# Mutating a minibinder against a *Methylococcus* conserved domain protein

The target is a conserved domain protein from the methane-oxidizing bacterium *Methylococcus*. Its site combines a helical surface with a stretch of strand near the N-terminus, and the binder is a 71-residue miniprotein with three helices.

Target sequence: MSIRTRTPEGGDVTMNEREFATYVEHVFRHHNRVLDELITSEQTALANGDVDADELEEAEADMIRTCDPLNEVIAAEAEQHHASFSTLMKLADVVPECESMTRELEALLHPAPATLGAPRVNSGGAGTSGTGEGPASDTAP

Starting binder: QSLPERFARMSPEEKAEFTRDYNSIMNKAEALDADSSSTEADKNAVMDEYLALKARADRYERENPEEIKPR

Predicted starting complex, target first:
């Protein structure tokens, strides 16, 4: 059976059942890794000013809400050995969205300068040297 | 976000209409699960209905941004 779903970027894609099961497993594992990362890294990312607290809270809530149906299906399927068509149809819609929200939260948790953005380069007195200060935007604050 | 969660943020009239259509589609999918003679063509038709409902919800949200709750 061919499953019509989307990439995490929103592009349409068709997979066979084996490919889709691998995709689902990857997304589920990734979601759990990011949850673990949130527990261990949230305070550091906030303290360093790498992410806005409201933005992180919103992304966390979005990921949890969006991925909840995937987690429920995985728990239910542990007893059944086989996904039903109605389950696969629902997963085809949910899984790419869960992966997308997981990627957004993961990106917020990566340590990045609070000034990371287009104007960070040379926004201060960077007129003295461009290349000699290359990683300064990577190491600020 | 699941379709039912998106419908919950719509006006009561639209919520009822979208929820009814969603339940009809899910009932068809469950019936195909119970029918050992169901074909891939049967399943693809239900999948098409589901994707069409999603497209309708997407259009509704573009046309009615003021009815959508803040995230």
């Amino acid at each position: 059976m061919s499953i019509r779903t989307r990439t995490p970027e929103g592009g349409d894609v068709t997979m066979n059942e084996r490919e889709f099961a691998t995709y689902v497993e990857h997304v589920f594992r990734h979601h759990n890794r990011v949850l673990d990362e949130l527990i261990t890294s949230e305070q550091t990312a906030l303290a360093n000013g790498d992410v806005d607290a409201d933005e992180l809270e919103e992304a966390e809530a979005d990921m949890i809400r969006t991925c909840d149906p995937l987690n429920e299906v995985i728990a239910a399927e542990a007893e059944q050995h086989h996904a039903s068509f109605s389950t696969l149809m629902k997963l085809a819609d949910v899984v790419p969205e869960c992966e997308s929200m997981t990627r957004e939260l993961e990106a917020l948790l990566h340590p990045a300068p609070a000034t990371l953005g287009a104007p960070r380069v040379n926004s201060g007195g960077a007129g003295t040297s461009g290349t000699g200060e290359g990683p300064a935007s990577d190491t600020a604050p | 976000q699941s379709l039912p969660e998106r419908f919950a943020r719509m006006s009561p009239e639209e919520k009822a209409e979208f929820t009814r259509d969603y339940n009809s589609i899910m009932n068809k999918a469950e019936a195909l699960d119970a029918d050992s003679s169901s074909t891939e063509a049967d399943k693809n038709a239900v999948m098409d209905e589901y994707l069409a409902l999603k497209a309708r919800a997407d259009r509704y949200e573009r046309e009615n941004p003021e009815e959508i709750k803040p995230r």

Nothing here is measured: the structures are predicted, and each outcome comes from a score given to the modelled interface.

At the start, binder helices 2 and 3 cover the target's Phe85 and Met89. Helix 3 also reaches target Arg4 and Arg6 on the strand, while the binder's N-terminus lies by target Glu97. Each variant is made from the running best and compared with it.

## Tyrosine in place of Lys43

With tyrosine in place of Lys43 on helix 3, the design scores about level with the start. The lysine rests against target Phe85, and the tyrosine reaches target Met1 as well. Elsewhere, hydrogen bonds from binder Gln1 to target Glu97 and from binder Asp33 to target Ser86 disappear, perhaps offsetting the added contact. The starting design remains the running best.

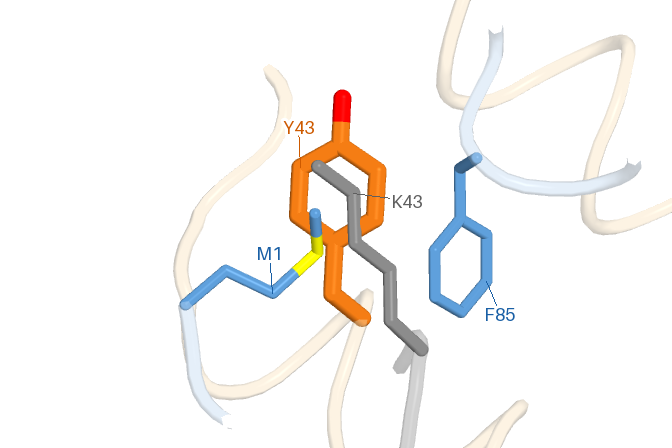
Tyrosine in place of Lys43 beside target Met1 and Phe85, with the old side chain gray, the new one orange and target residues blue. Throughout, dashed lines are the polar contacts of just the one model drawn; some don't hold up in repeat predictions, and the text doesn't count them.

## Aspartate in place of Leu51

Aspartate in place of Leu51, on helix 3, is far superior by the score. Leucine offers target Arg4 only a nonpolar surface, whereas aspartate forms a salt bridge with it, and this match of charges probably explains the gain. Binder Met26 also picks up target Lys90, while binder Met47 leaves target Met89. Asp51 is carried forward.

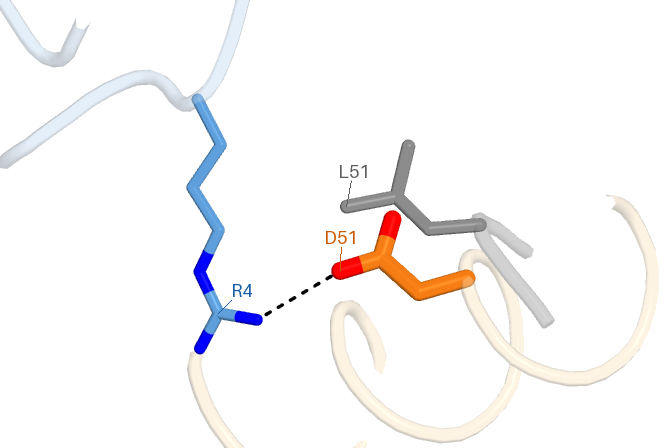
Aspartate in place of Leu51, with target Arg4.

## Glutamate in place of Asp48

Glutamate in place of Asp48 is predicted to be damaging. The aspartate, a turn from Asp51 on helix 3, has its own salt bridge to target Arg4, but glutamate only grazes that residue. Since the charge is unchanged, the extra methylene seems to misplace the carboxylate. New contacts elsewhere, including those of binder Ile25 and Met47 with target Met89, do not compensate, and Asp48 stays.

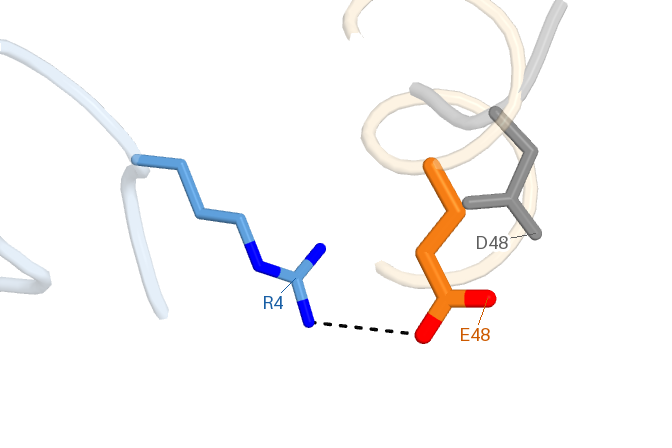
Glutamate in place of Asp48, with target Arg4.

## Isoleucine in place of Lys43

Isoleucine in place of Lys43 leaves the score essentially unchanged. In the running best, the lysine lies against target Met1 and Phe85, and isoleucine does the same, although binder Glu40 loses touch with Met1. Lysine, tyrosine and isoleucine may all supply enough hydrocarbon for this spot. Lys43 is retained.

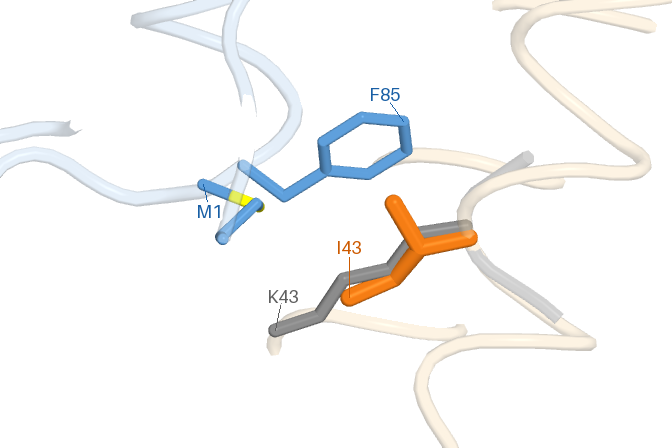
Isoleucine in place of Lys43, with target Met1 and Phe85.

## Threonine in place of Ser2

Threonine in place of the binder's Ser2 makes the design more likely to bind, by the model. The serine, in the N-terminal loop, has no consistent partner, while threonine brushes target Asp93 and Val94. Its added methyl group may offer a little packing surface or restrict the loop's motion. This variant becomes the running best.

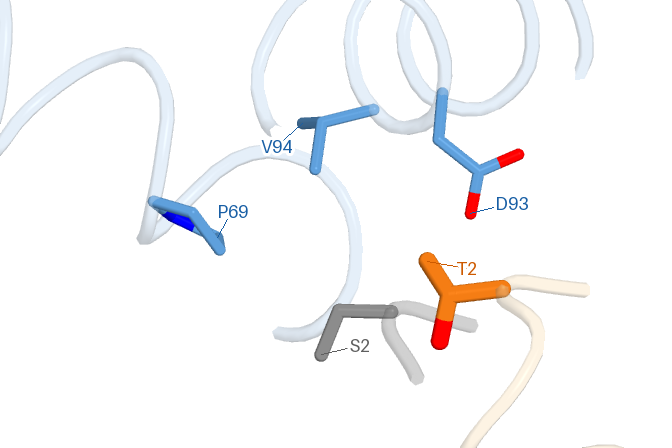
Threonine in place of binder Ser2, with target Pro69, Asp93 and Val94.

## Leucine in place of Glu30

The variant with leucine in place of Glu30 scores below the running best. From helix 2, the glutamate forms a salt bridge with target Lys90; leucine settles against target Ser86 instead. Giving up a charge pair to put a nonpolar group beside a small polar residue appears to be a poor trade, and Glu30 is kept.

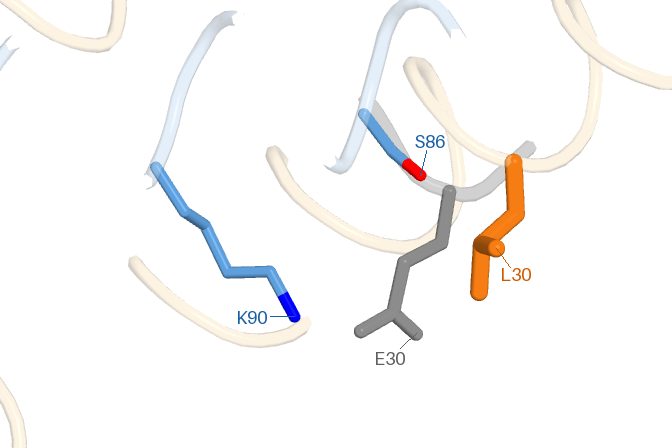
Leucine in place of Glu30, with target Ser86 and Lys90.

## Tryptophan in place of Met47

Tryptophan in place of Met47, on helix 3, is predicted to be advantageous. Methionine touches target Arg4 and Phe85. Tryptophan keeps these, adds target Ile3 and Met89, and hydrogen-bonds to the backbone of target Ser2. Its indole offers both a broad face and an NH donor, either of which could help here. Binder Thr2 also closes in on target Asp93, Val94 and Glu97, while binder Met26 parts from Met89. Trp47 joins the running best.

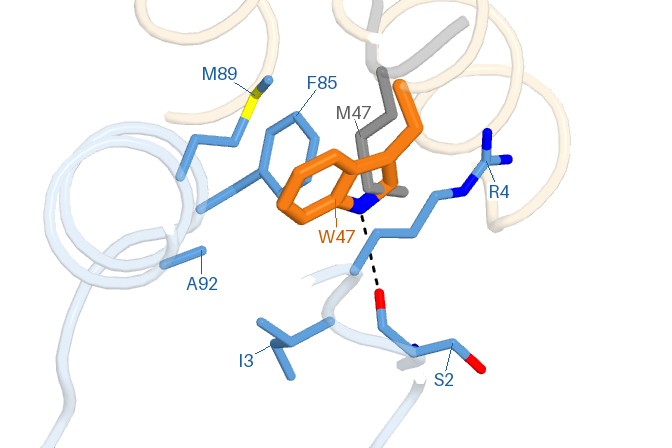
Tryptophan in place of Met47, with target Ser2, Ile3, Arg4, Phe85, Met89 and Ala92.

## Methionine in place of Tyr50

Methionine in place of Tyr50 is predicted to be tolerated, with no clear gain or loss. Both side chains reach from helix 3 to target Met89, but only tyrosine hydrogen-bonds to target Asp93. That bond therefore seems dispensable while a nonpolar group still covers Met89. The running best keeps Tyr50.

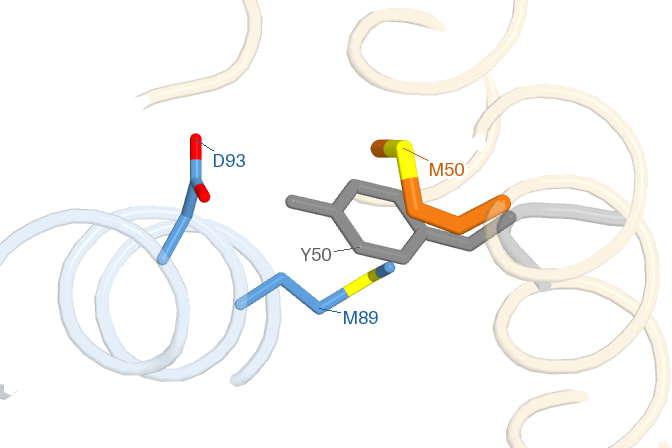
Methionine in place of Tyr50, with target Met89 and Asp93.

## Leucine in place of Met26

By the model, leucine in place of Met26 on helix 2 leaves binding about as likely as before. Leucine preserves methionine's contact with target Lys90 and adds target Met89. Binder Leu3 and Asp33 also gain packing against target Asp93 and Phe85, respectively. Extra contacts evidently need not raise the score, and the mutation is not adopted.

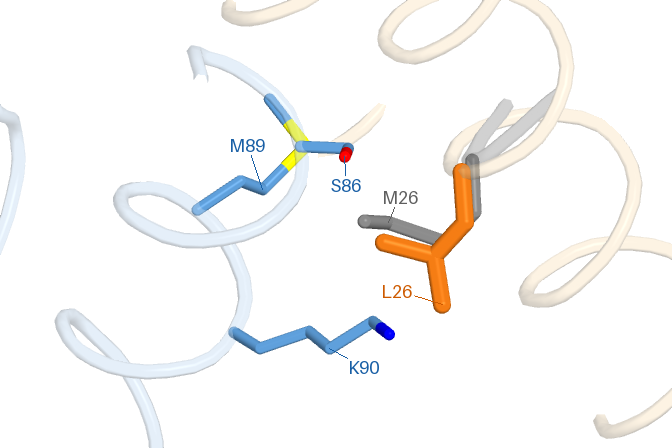
Leucine in place of Met26, with target Ser86, Met89 and Lys90.

## Isoleucine in place of Gln1

Isoleucine in place of Gln1, at the binder's N-terminus, is far inferior by the score. Either residue makes a backbone hydrogen bond to target Glu97, so its own contacts do not explain the drop. Neighboring Thr2, however, loses its packing against target Asp93 and Glu97, suggesting that the branched, nonpolar side chain disturbs the loop. Gln1 stays.

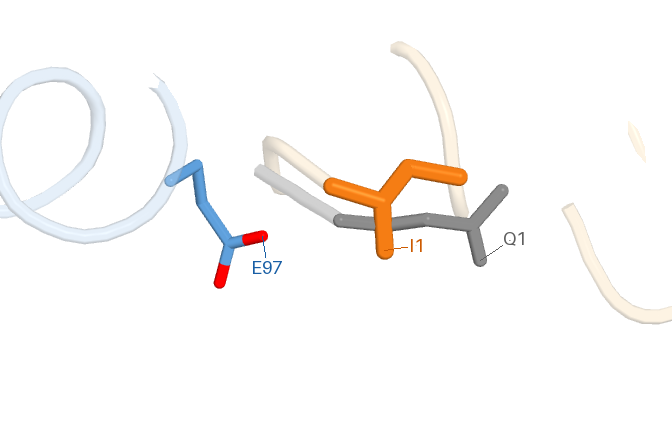
Isoleucine in place of Gln1, with target Glu97.

## Proline in place of Leu3

With proline in place of Leu3 on helix 1, the design is less likely to bind, by the model. Leucine's backbone hydrogen-bonds to target Asp93; proline has no amide hydrogen to donate and finds no lasting partner. Binder Gln1 also loses its bond to target Glu97, and binder Thr2 its packing against target Asp93 and Val94. This loosening apparently outweighs gains elsewhere, including a salt bridge from binder Asp58 to target Arg6. Leu3 is retained.

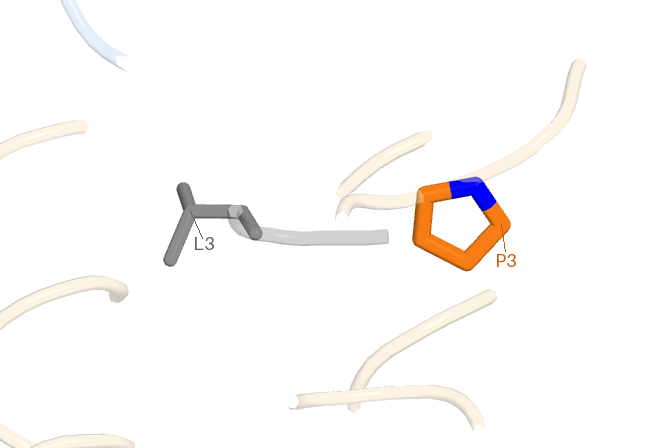
Proline in place of Leu3, with the old binder laid onto the new pose and no target residue near enough to draw.

## Phenylalanine in place of Trp47

Phenylalanine in place of Trp47 scores far below the running best. It touches target Ile3, Arg4, Phe85 and Met89 as tryptophan does, and even adds target Met1 and Ala92, but it cannot hydrogen-bond to the backbone of target Ser2. Binder Thr2 also loses its packing against the target helix. The comparison suggests that the donor matters more at position 47 than aromatic surface alone. The mutation is dropped.

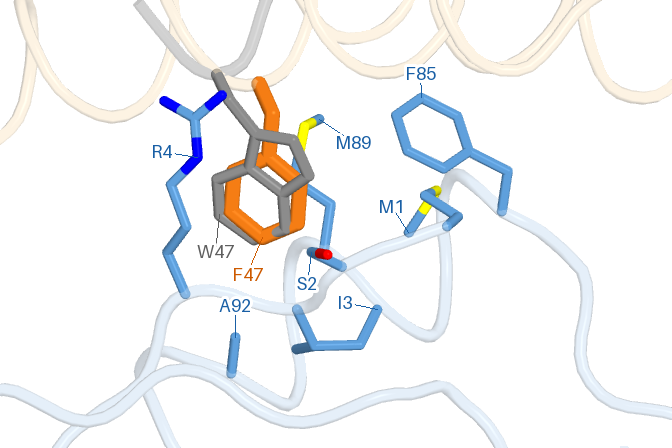
Phenylalanine in place of Trp47, with target Met1, Ser2, Ile3, Arg4, Phe85, Met89 and Ala92.

## Arginine in place of Met26, tyrosine in place of Lys43 and proline in place of Asp51

Together, arginine in place of Met26, tyrosine in place of Lys43 and proline in place of Asp51 are predicted to be severely damaging. The model cannot place this binder reliably, so only the old contacts are known: Met26 with target Lys90, Lys43 with target Met1 and Phe85, and Asp51 with target Arg4. Proline removes a salt-bridging group and may distort helix 3, and arginine could repel Lys90. Tyrosine alone is neutral in the starting design, but the blame cannot be assigned here. None is kept.

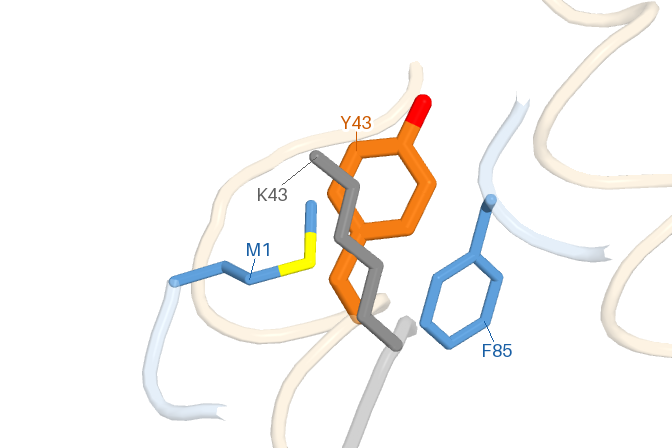
Tyrosine in place of Lys43, with target Met1 and Phe85.

## Glycine in place of Thr2

Glycine in place of Thr2 is inferior by the score. Threonine nestles against target Asp93, Val94 and Glu97, whereas glycine only skims Asp93 and Val94. Having no side chain, it offers less surface and probably leaves the loop more mobile, which fits threonine's advantage over serine too. Added contacts from binder Glu5, Met26 and Tyr50 do not make up the loss, so Thr2 stays.

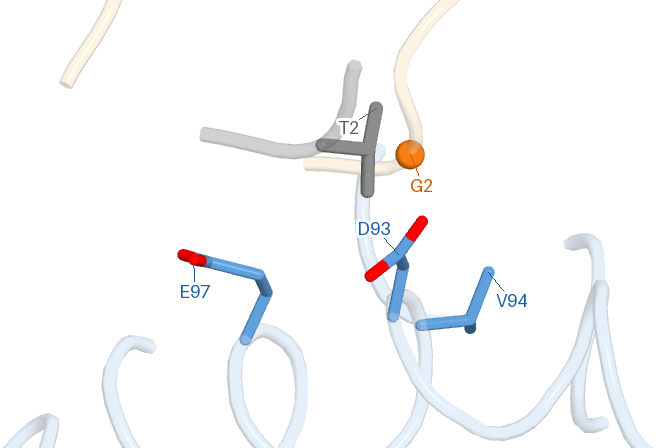
Glycine in place of Thr2, with target Asp93, Val94 and Glu97.

## Lysine in place of Trp47, methionine in place of Tyr50 and arginine in place of Lys54

The variant with lysine in place of Trp47, methionine in place of Tyr50 and arginine in place of Lys54, all on helix 3, scores above the running best. Lys47 gives up target Ile3 and Met89 but still lies along target Arg4 and Phe85. It preserves the hydrogen bond to the backbone of target Ser2 and also bonds to that serine's side chain, consistent with a preference for a donor here.

Met50 stays against target Met89 and loses tyrosine's hydrogen bond to target Asp93. Arg54, like the lysine before it, sits near the positive charge of target Arg6, but it adds a salt bridge to Asp93. Since Met50 alone is neutral, the gain may come from Lys47, Arg54 or the combination. All three are carried forward.

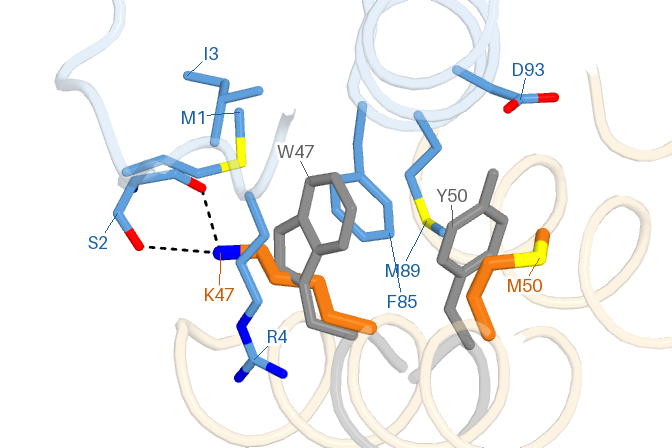
Lysine in place of Trp47 and methionine in place of Tyr50, with target Met1, Ser2, Ile3, Arg4, Phe85, Met89 and Asp93.

## Glutamate in place of Asn44

Glutamate in place of Asn44, on helix 3, is neither superior nor inferior by the score. It turns a glancing contact with target Arg4 into a salt bridge. Binder Asp48 and Asp51 already pair with that arginine, so another acid may have little to add. Asn44 is retained.

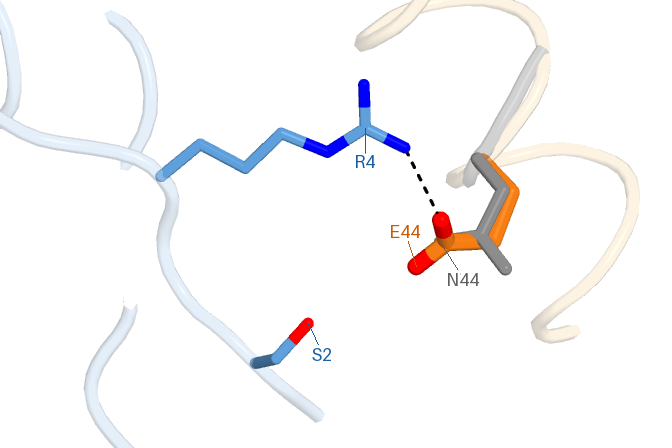
Glutamate in place of Asn44, with target Ser2 and Arg4.

## Arginine in place of Gln1

Arginine in place of Gln1 scores on a par with the running best. The backbone hydrogen bond to target Glu97 persists, and the new charge forms no salt bridge. Set beside the isoleucine variant, this suggests that the terminus accepts long, flexible, polar side chains. The running best is unchanged.

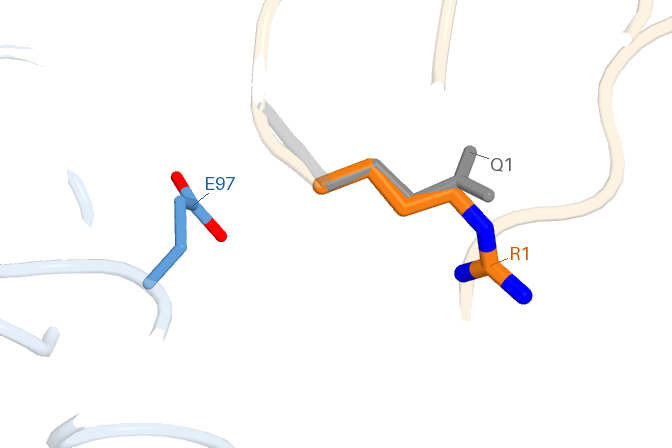
Arginine in place of Gln1, with target Glu97.

## Tyrosine in place of Pro4, valine in place of Glu30 and alanine in place of Glu40

Combining tyrosine in place of Pro4, valine in place of Glu30 and alanine in place of Glu40 makes binding less likely, by the model. Before and after, position 4 on helix 1 only grazes target Asp93, and position 30 on helix 2 only grazes target Ser86. On helix 3, alanine loses glutamate's contact with target Met1, and binder Leu3 no longer presses against Asp93. These losses may contribute, as may valine's low helix propensity, but their effects cannot be separated. The variant is set aside.

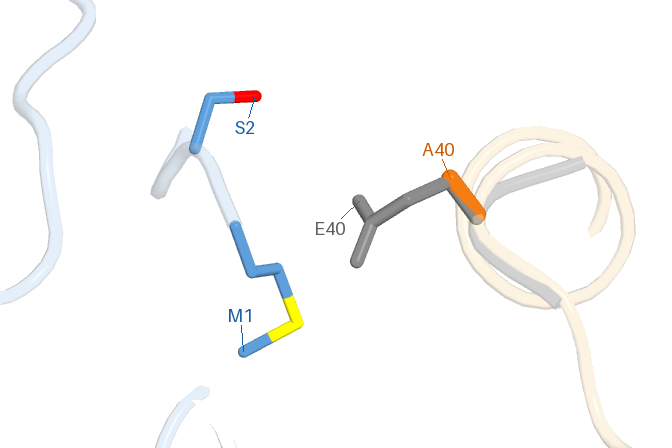
Alanine in place of Glu40, with target Met1 and Ser2.

## The design with Thr2, Lys47, Met50, Asp51 and Arg54

The overall best carries these five mutations and scores far above the start, with a confidently predicted interface.

Final binder: QTLPERFARMSPEEKAEFTRDYNSIMNKAEALDADSSSTEADKNAVKDEMDALRARADRYERENPEEIKPR

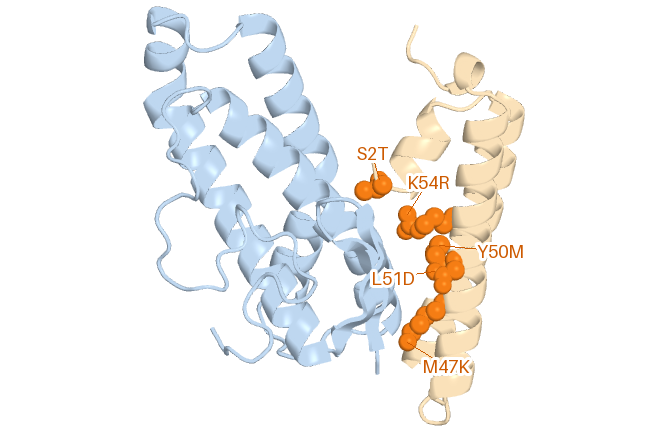
The whole final complex, with the target pale blue, the binder pale orange and side chains that differ from the start as orange spheres.

## What the predictions favor against this target

Along the target's strand, the predictions favor polar partners: aspartates at binder positions 48 and 51 for target Arg4, and a long hydrogen-bond donor at 47, such as tryptophan or lysine, for the backbone of target Ser2.

On the helical surface, binder Ala29, Leu32, Lys43 and Val46 surround target Phe85 with hydrocarbon, while binder Met26 and Met50 cover target Met89. Positions 26, 43 and 50 accept other side chains with nonpolar surface. Binder Asp33 hydrogen-bonds to target Ser84 and Ser86, and binder Arg54 pairs with target Asp93, though neither is tested alone. Near target Asp93, Val94 and Glu97, the model prefers a flexible polar residue at binder position 1, threonine at 2 and a free backbone NH at 3.

The mutations to avoid, by these predictions, are isoleucine at 1, glycine at 2, proline at 3, leucine at 30, glutamate at 48, and side chains at 47 or 51 that offer packing without a polar interaction.